# Mutations in an antibody Fv against ribosomal protein L15

The target is ribosomal protein L15 (RP-L18e, RPL18) from Nitrososphaerota.

Target sequence: MTFNDYQIESIKRVARKTHAKVWTNIVKKLEHDHEINVGNLSRVTKTGDVIAVPGKVLGAGVIEHSITIGAVSFSETAKVKIKNAGGTVMLIEKLVETNPDGKGVKIFVG

Starting Fv, numbered sequentially along each chain: VH: QVQLQQSGPRLVRPSQTLSLTCAISGDSITNPLNEWSWIRQSPSRGLEWLGRTYYSDSWKNEYAVSVKSRITVNPDTSRNQFTLQLNSVTPEDTALYYCARERIRVLGPYSWYWGQGTLVTVSS VL: QSALTQPASVSGSPGQSITISCTGTSSDVGSLKYVTWYQQHPDKAPKVLLYYNDQRQSGVSSRFSGSKSGNTASLTISGLQAEDQADYHCSSYTSDDLLVFGGGTKLTVL

This is the structural model for those sequences.
């Protein structure tokens, strides 16, 4: 999955204006396909973490703590598991707009 | 709800300075997603973008070449407003002046809000 | 002095399709990478119809569409209606990222 040129340029503009290295890194990682399962996310995150995944989140494994996560896409199973654990899912585009300075945002690729 | 409220004189004499104010409600002038512009419209020249100000790690200004030598756009964070100052005006500066906010969007829709407009006449 | 050229007027009858052009006239305007189209009714500020060449703004009818070929962008209005009678503007950016507008087009619905 690829972002169109308008979206990529918009993320770059945000990163430059806020000095958000995390969004610069996200643009870079979007050049390649990434996948991560909720079980993997569970092992590397804790309650309250704000997560950016420049790829697809898949539904294998268990997650029992809440995270806020933005990704390129989610399997339906992944969405259900994350929401059932009290978390919030969104597209990475929305995460950039709600967290423009990138402070507290962690990147995971799989 | 974002609102842009314009104020300022409607008649200016040639060679004087045109000054307009745009007061912002429902958003912050320092919001890093926003850029604050002045645009004018006349029957002979249509729409003309004049310049913008925005906050990043500091205040930045960018101006149209046609007015660069005469224009200043100033933010005022304490009043959440920004101003247009256009020096040495001539009758050719007679126009309907708009302030506007462009918001950077990654996930549509595009956001471009305009003030109500102020008709400024420059005449002797 | 506008770096973007639009026809001064265009007319059409209800139900017809019309096209309004916007042509970059100098190298400074470049390839028209980020064309925005605006509709303006009398005594109103312009409203965005299309952004990024062909993306429709929220709430804009699918009767409005955009395209670009070379240094010319086009706005097409299909199924012309009386309420489409308005002024139409295009905008783009210089190589220095400065905004420029076209001269505007008055659309008359016959």
């Amino acid at each position: 999955m690829t972002f169109n040129d308008y979206q990529i340029e918009s993320i770059k503009r945000v990163a430059r204006k806020t000095h958000a290295k995390v969004w610069t890194n996200i643009v870079k990682k979007l050049e390649h396909d990434h996948e991560i399962n909720v079980g993997n996310l569970s092992r590397v995150t804790k309650t309250g973490d704000v997560i950016a995944v420049p790829g697809k989140v898949l539904g294998a494994g268990v997650i029992e703590h809440s995270i806020t996560i933005g990704a390129v896409s989610f399997s339906e199973t992944a969405k259900v598991k994350i929401k059932n654990a009290g978390g919030t899912v969104m597209l990475i585009e929305k995460l950039v707009e709600t967290n423009p300075d990138g402070k507290g945002v962690k990147i995971f690729v799989g | 709800q974002v609102q842009l409220q314009q104020s300022g004189p409607r008649l200016v004499r040639p060679s004087q300075t045109l000054s307009l104010t745009c007061a912002i409600s429902g958003d912050s002038i320092t919001n890093p997603l926003n850029e604050w512009s002045w645009i004018r419209q006349s029957p002979s020249r249509g729409l003309e973008w004049l310049g913008r100000t925005y906050y990043s790690d500091s205040w930045k200004n960018e101006y149209a070449v046609s007015v660069k030598s005469r224009i200043t756009v100033n933010p005022d964070t304490s009043r959440n407003q920004f101003t247009l100052q256009l020096n040495s005006v001539t009758p050719e500066d007679t126009a309907l002046y708009y302030c506007a906010r462009e918001r950077i969007r990654v996930l549509g829709p595009y956001s471009w809000y305009w003030g109500q407009g102020t008709l400024v006449t420059v005449s002797s | 002095q506008s770096a973007l050229t639009q026809p001064a007027s265009v007319s059409g009858s209800p139900g017809q399709s019309i096209t309004i052009s916007c042509t970059g006239t100098s190298s400074d305007v470049g390839s028209l990478k980020y064309v925005t189209w605006y509709q303006q009714h009398p005594d109103k500020a312009p409203k965005v119809l299309l952004y990024y060449n062909d993306q429709r703004q929220s709430g804009v009818s699918s009767r409005f569409s955009g395209s670009k070929s070379g240094n010319t962008a086009s706005l097409t209005i299909s199924g012309l209606q009386a309420e489409d009678q308005a002024d139409y503007h295009c905008s783009s950016y210089t190589s220095d990222d400065l905004l420029v507008f076209g001269g505007g087009t008055k659309l008359t619905v016959l």

All structures and binding effects described here are computed predictions, not measurements.

1. Light-chain Y52E, in CDR-L2, is expected to hurt binding relative to the starting design. The tyrosine rests against target Asp5 and Tyr6, whereas with glutamate the antibody cannot be placed reliably on the target. A likely reason is that the mutation removes an aromatic surface and puts a negative charge beside an aspartate. The starting design remains the current lead.

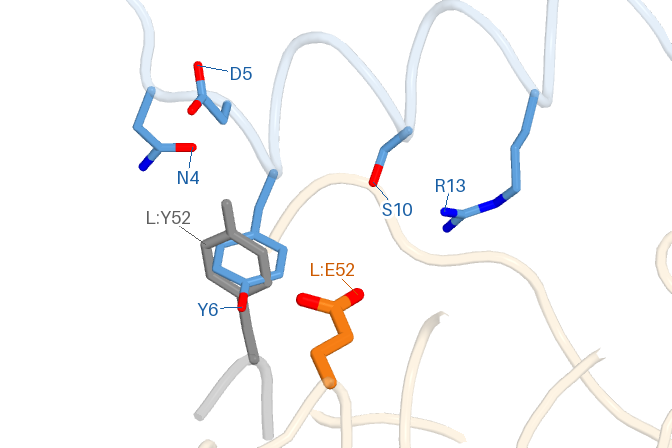
Light-chain Y52E, with the old side chain in gray, the new one in orange, and target Asn4, Asp5, Tyr6, Ser10 and Arg13 in blue. In every panel, a dashed line is a polar contact in that particular model; some don't hold up in repeat predictions, and the text doesn't count them.

2. Heavy-chain V106I with light-chain S95R and D97Y is expected to help greatly. In CDR-H3, the isoleucine keeps the valine's contacts with target Ser10, Ile11, Glu93, Val96 and Glu97, and adds a backbone hydrogen bond to Gln7 alongside the one to Glu97. The larger side chain may fill this space between helices better. In CDR-L3, Tyr97 lies against target Arg13 where the aspartate had no stable contact, while position 95 has none before or after. Target Arg13 also gains packing from heavy-chain Tyr54 and a salt bridge from heavy-chain Glu62, although the like charge of heavy-chain Arg52 comes close. Heavy-chain Ile104 loses target Lys17, and heavy-chain Arg105 loses its backbone hydrogen bond to target Ser10. No single mutation can be credited, and all three carry forward in the current lead.

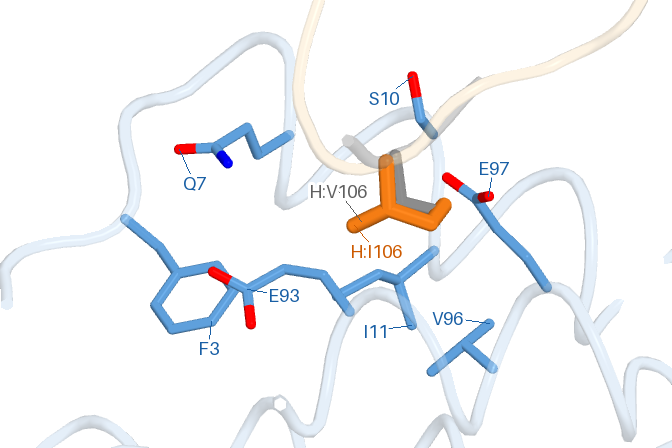
Heavy-chain V106I among target Phe3, Gln7, Ser10, Ile11, Glu93, Val96 and Glu97.

3. This candidate carries light-chain Y34F, in CDR-L1, which is expected to hurt. The tyrosine sits against target Asn4, Asp5 and Tyr6, while the phenylalanine trades Asn4 for Glu9. Heavy-chain Tyr54 comes away from target Arg13, though heavy-chain Glu35 and Ile106 gain some packing. The hydroxyl may help seat the ring on this polar patch. The current lead is kept.

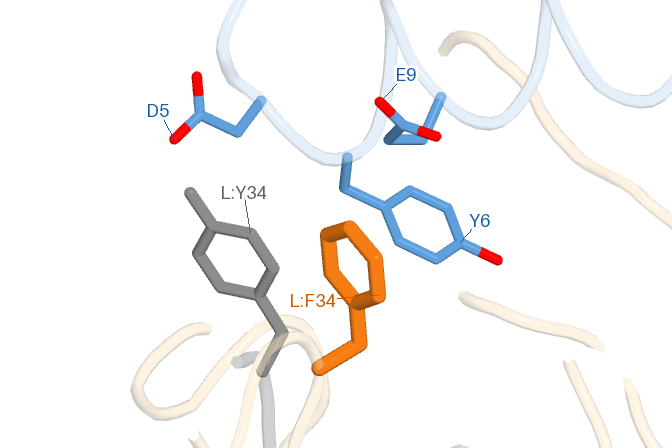
Light-chain Y34F near target Asp5, Tyr6 and Glu9, with the old binder overlaid on the new pose.

4. Combining heavy-chain R105P and P109E with light-chain Y34F is expected to hurt badly. In CDR-H3, Arg105 forms a salt bridge with target Glu97, but the proline only grazes target Ser10, and neither residue at position 109 has a lasting contact. The antibody shifts, so that light-chain Phe34 meets target Arg13 instead of Asn4, Asp5 and Tyr6. Heavy-chain Arg103 takes over the salt bridge, while CDR-H2 loses contacts with target Arg13, Lys17 and His19. Moving a proline within CDR-H3 could reshape the loop, but Y34F is already unfavorable alone, so the blame cannot be apportioned. None is retained.

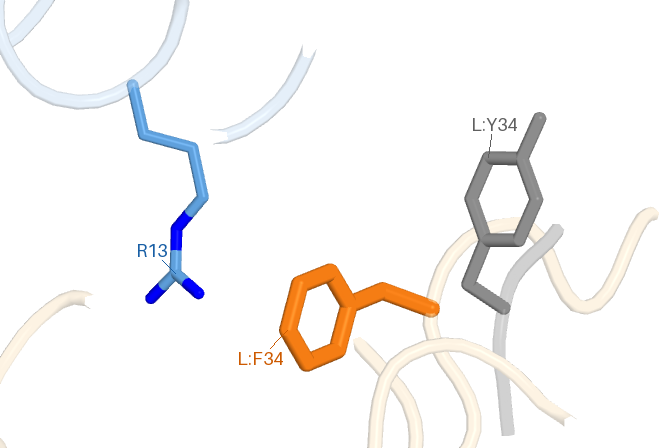
Light-chain Y34F beside target Arg13, with the old binder overlaid on the new pose.

5. Heavy-chain S58K and R105P, together with light-chain K33D, are expected to hurt severely. In the current lead, heavy-chain Ser58 has no stable contact, heavy-chain Arg105 pairs with target Glu97, and light-chain Lys33 brushes target Asp5. The candidate has no dependable pose from which to read new contacts. Repulsion between the new aspartate and target Asp5 is plausible, as is strain from the proline. All three are dropped.

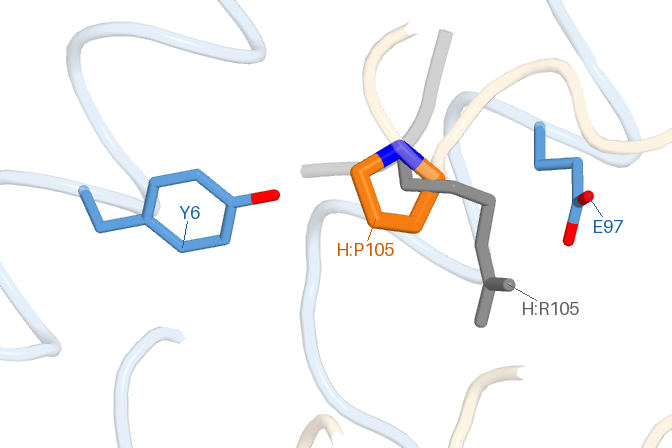
Heavy-chain R105P with target Tyr6 and Glu97.

6. In CDR-H1, heavy-chain N34D is expected to help. The asparagine only skims target Lys17, whereas the aspartate restores a backbone hydrogen bond to it that was present in the starting design. Neighboring heavy-chain Leu33 regains packing against target Val14, and heavy-chain Arg105 gives up its salt bridge to target Glu97. Extra negative charge may suit this basic stretch of helix, although the aspartate forms no salt bridge itself. This candidate becomes the current lead.

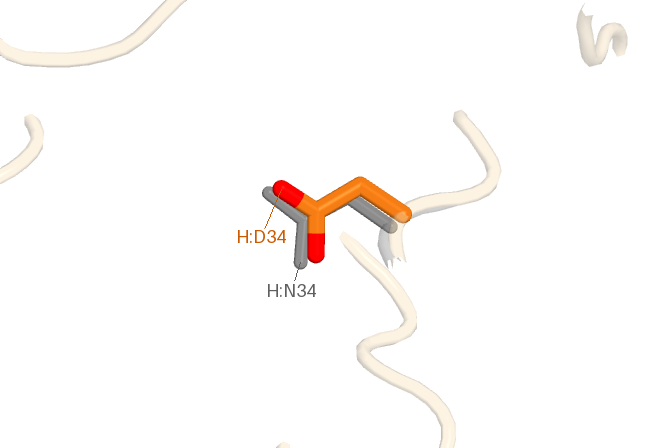
Heavy-chain N34D, with no target residue near enough to be drawn.

7. Light-chain Y34T is expected to hurt considerably. The tyrosine covers target Asn4 and Tyr6 in the current lead, but the threonine holds no contact, probably because it is too short. Heavy-chain Leu33, Tyr54 and Asp57 also lose packing against target Pro100, Arg13 and His19, respectively. New contacts elsewhere with target Tyr6 and Gln7 apparently do not compensate, and the tyrosine stays.

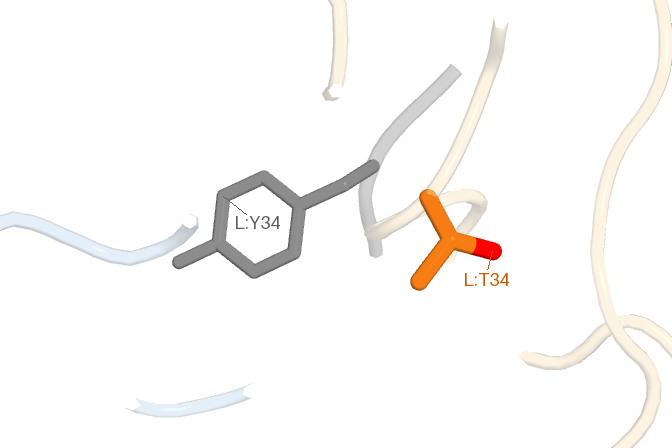
Light-chain Y34T, with the old binder overlaid on the new pose and no target residue close enough to show.

8. The mutation here is heavy-chain I104E, in CDR-H3, and it is expected to hurt greatly. The isoleucine lies against target Arg13 and Val14, and with glutamate no trustworthy pose emerges. Although an acid might seem a good partner for the arginine, this position appears to need a nonpolar surface against the valine. The current lead stands.

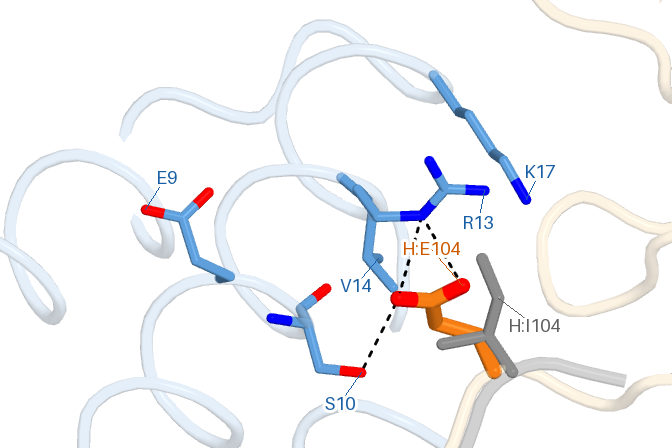
Heavy-chain I104E with target Glu9, Ser10, Arg13, Val14 and Lys17.

9. Heavy-chain Y54F, in CDR-H2, is expected to hurt badly. The tyrosine touches both target Arg13 and Lys17, while the phenylalanine keeps only Lys17. Heavy-chain Glu102 replaces heavy-chain Glu62 as a partner of target Arg13, and heavy-chain Asp57 and Tyr110 lose packing against target His19 and Tyr6. Since only a hydroxyl is removed, that group may help organize the polar network around the arginine. The mutation is discarded.

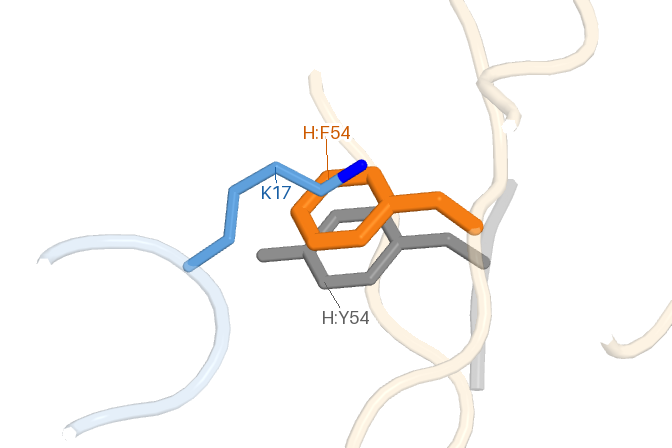
Heavy-chain Y54F beside target Lys17, with the old binder overlaid on the new pose.

10. Together, heavy-chain E35D and light-chain Y34T and Y97W are expected to hurt substantially. Heavy-chain Asp35 preserves the salt bridges to target Arg13 and Lys17 but lacks the glutamate's packing against Arg13. Light-chain Thr34 again makes no stable contact, while light-chain Trp97 extends from target Arg13 to Glu9 and Arg16. Heavy-chain Tyr54 and Glu62 both release target Arg13. Y34T alone carries a large predicted penalty, so the other two mutations cannot be judged separately. None carries forward.

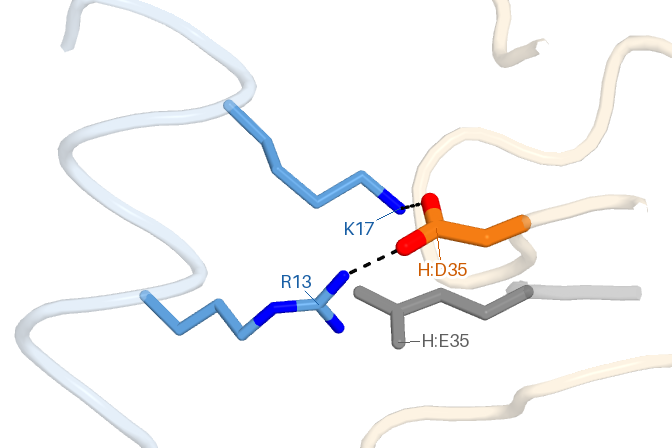
Heavy-chain E35D with target Arg13 and Lys17.

11. This candidate combines heavy-chain L33I, Y54F and Y55F, a set expected to hurt severely. Beforehand, the leucine contacts target Val14, Glu97 and Pro100, heavy-chain Tyr54 lies on target Arg13 and Lys17, and heavy-chain Tyr55 just reaches that lysine. Afterward the binding mode is too uncertain to interpret. Y54F could be enough to explain the result, leaving the effects of the others unknown. The current lead is unchanged.

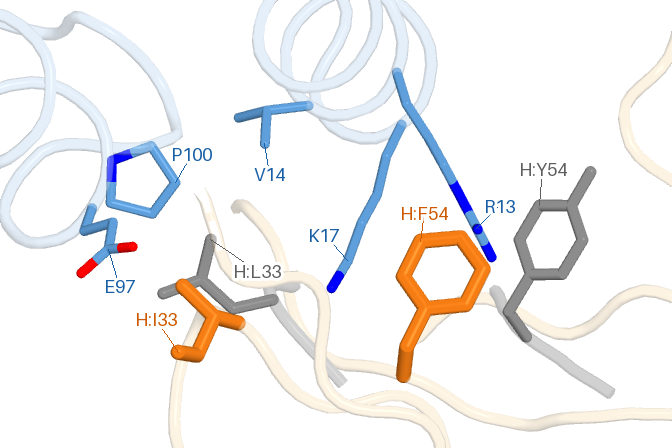
Heavy-chain L33I and Y54F with target Arg13, Val14, Lys17, Glu97 and Pro100.

12. Heavy-chain Y54S and R105P plus light-chain K33S are expected to hurt greatly. Heavy-chain Ser54 loses target Arg13 and scarcely meets Lys17, and light-chain Ser33 loses the lysine's salt bridge to target Asp5. The proline makes a backbone hydrogen bond to target Ser10, where the arginine only brushed Ser10 and Glu97. The antibody repositions, gaining salt bridges to target Lys103 and Arg13 but losing CDR-H1 contacts with Val14, Pro100 and Lys17. The small serines may remove anchors on both chains, though no mutation is isolated here. The set is dropped.

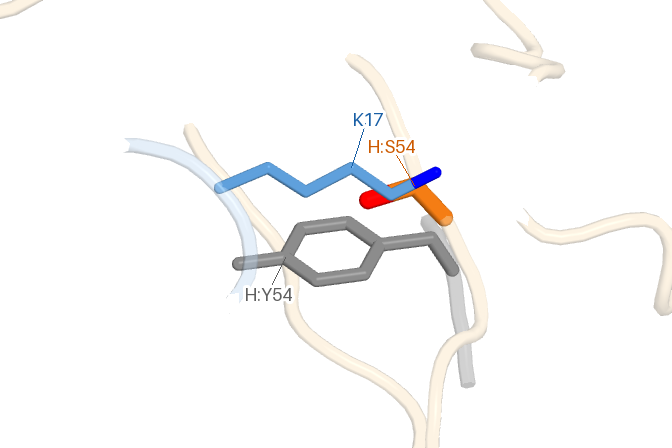
Heavy-chain Y54S near target Lys17, with the old binder overlaid on the new pose.

13. Making heavy-chain E35L and I106V along with light-chain Y34F is expected to hurt badly. No reliable pose results, so only the old contacts offer clues. Leucine cannot form the glutamate's salt bridges to target Arg13 and Lys17, valine shrinks the side chain lying between target Ile11 and Val96, and phenylalanine removes the hydroxyl from the ring on target Asn4 and Tyr6. Any of these may contribute, and none is kept.

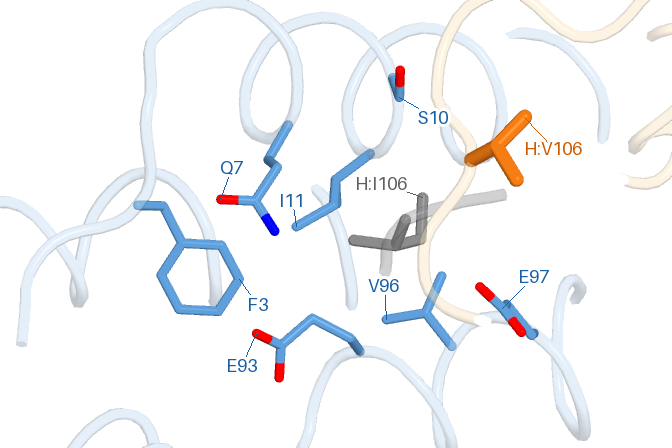
Heavy-chain I106V among target Gln7, Ser10, Ile11, Glu93, Val96 and Glu97, with the candidate overlaid on the earlier design's pose.

14. Light-chain Y34F alone, now in the lead that carries heavy-chain Asp34, is expected to hurt greatly. The ring leaves target Asn4 and Tyr6 for Glu9. Heavy-chain Tyr54 and Glu62 lose target Arg13, which pairs with heavy-chain Glu102 instead, and heavy-chain Asp57 loses packing against target His19. As in candidate 3, the hydroxyl seems to influence how both chains sit. The mutation is not adopted.

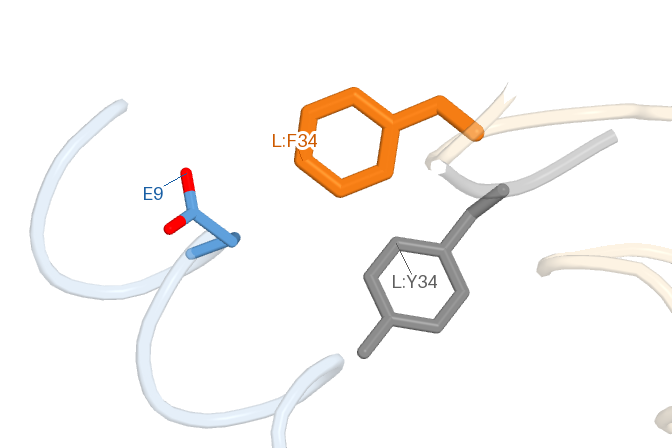
Light-chain Y34F beside target Glu9, with the old binder overlaid on the new pose.

The best design overall is candidate 6, which carries heavy-chain N34D and V106I and light-chain S95R and D97Y. It is predicted to bind far better than the starting design, and its interface is modeled with confidence.

Final sequence: VH: QVQLQQSGPRLVRPSQTLSLTCAISGDSITNPLDEWSWIRQSPSRGLEWLGRTYYSDSWKNEYAVSVKSRITVNPDTSRNQFTLQLNSVTPEDTALYYCARERIRILGPYSWYWGQGTLVTVSS VL: QSALTQPASVSGSPGQSITISCTGTSSDVGSLKYVTWYQQHPDKAPKVLLYYNDQRQSGVSSRFSGSKSGNTASLTISGLQAEDQADYHCSSYTRDYLLVFGGGTKLTVL

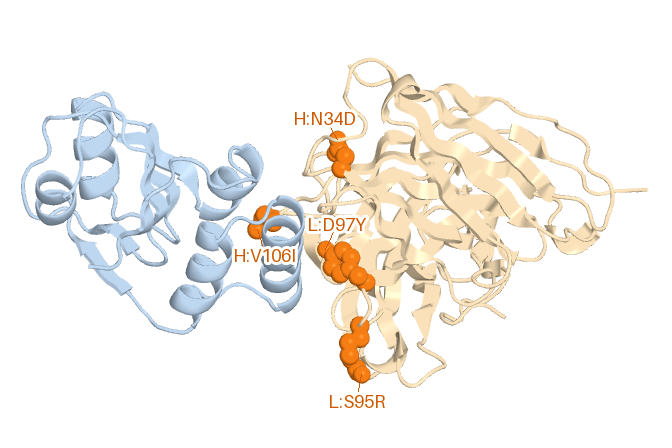
The whole final complex, with the target in pale blue, the binder in pale orange and the side chains that differ from the start as orange spheres.

The predictions favor a binder that surrounds target Arg13 and Lys17 with acids and tyrosines: heavy-chain Asp34, Glu35, Glu62 and Tyr54, and light-chain Tyr97. Beside these, they favor aliphatic side chains, with heavy-chain Leu33 and Ile104 on target Val14, and heavy-chain Ile106 against target Ile11 and Val96, where the CDR-H3 backbone also hydrogen bonds to target Gln7 and Glu97. Near the target's N-terminus, the preferred arrangement has light-chain Tyr34 and Tyr52 on target Tyr6, and light-chain Lys33 paired with target Asp5.

The single mutations argue against glutamate at heavy-chain 104 or light-chain 52, and against replacing heavy-chain Tyr54 or light-chain Tyr34, even with phenylalanine. Proline at heavy-chain 105 and loss of the charge at heavy-chain 35 or light-chain 33 also look best avoided, though these appear only in combination with other mutations.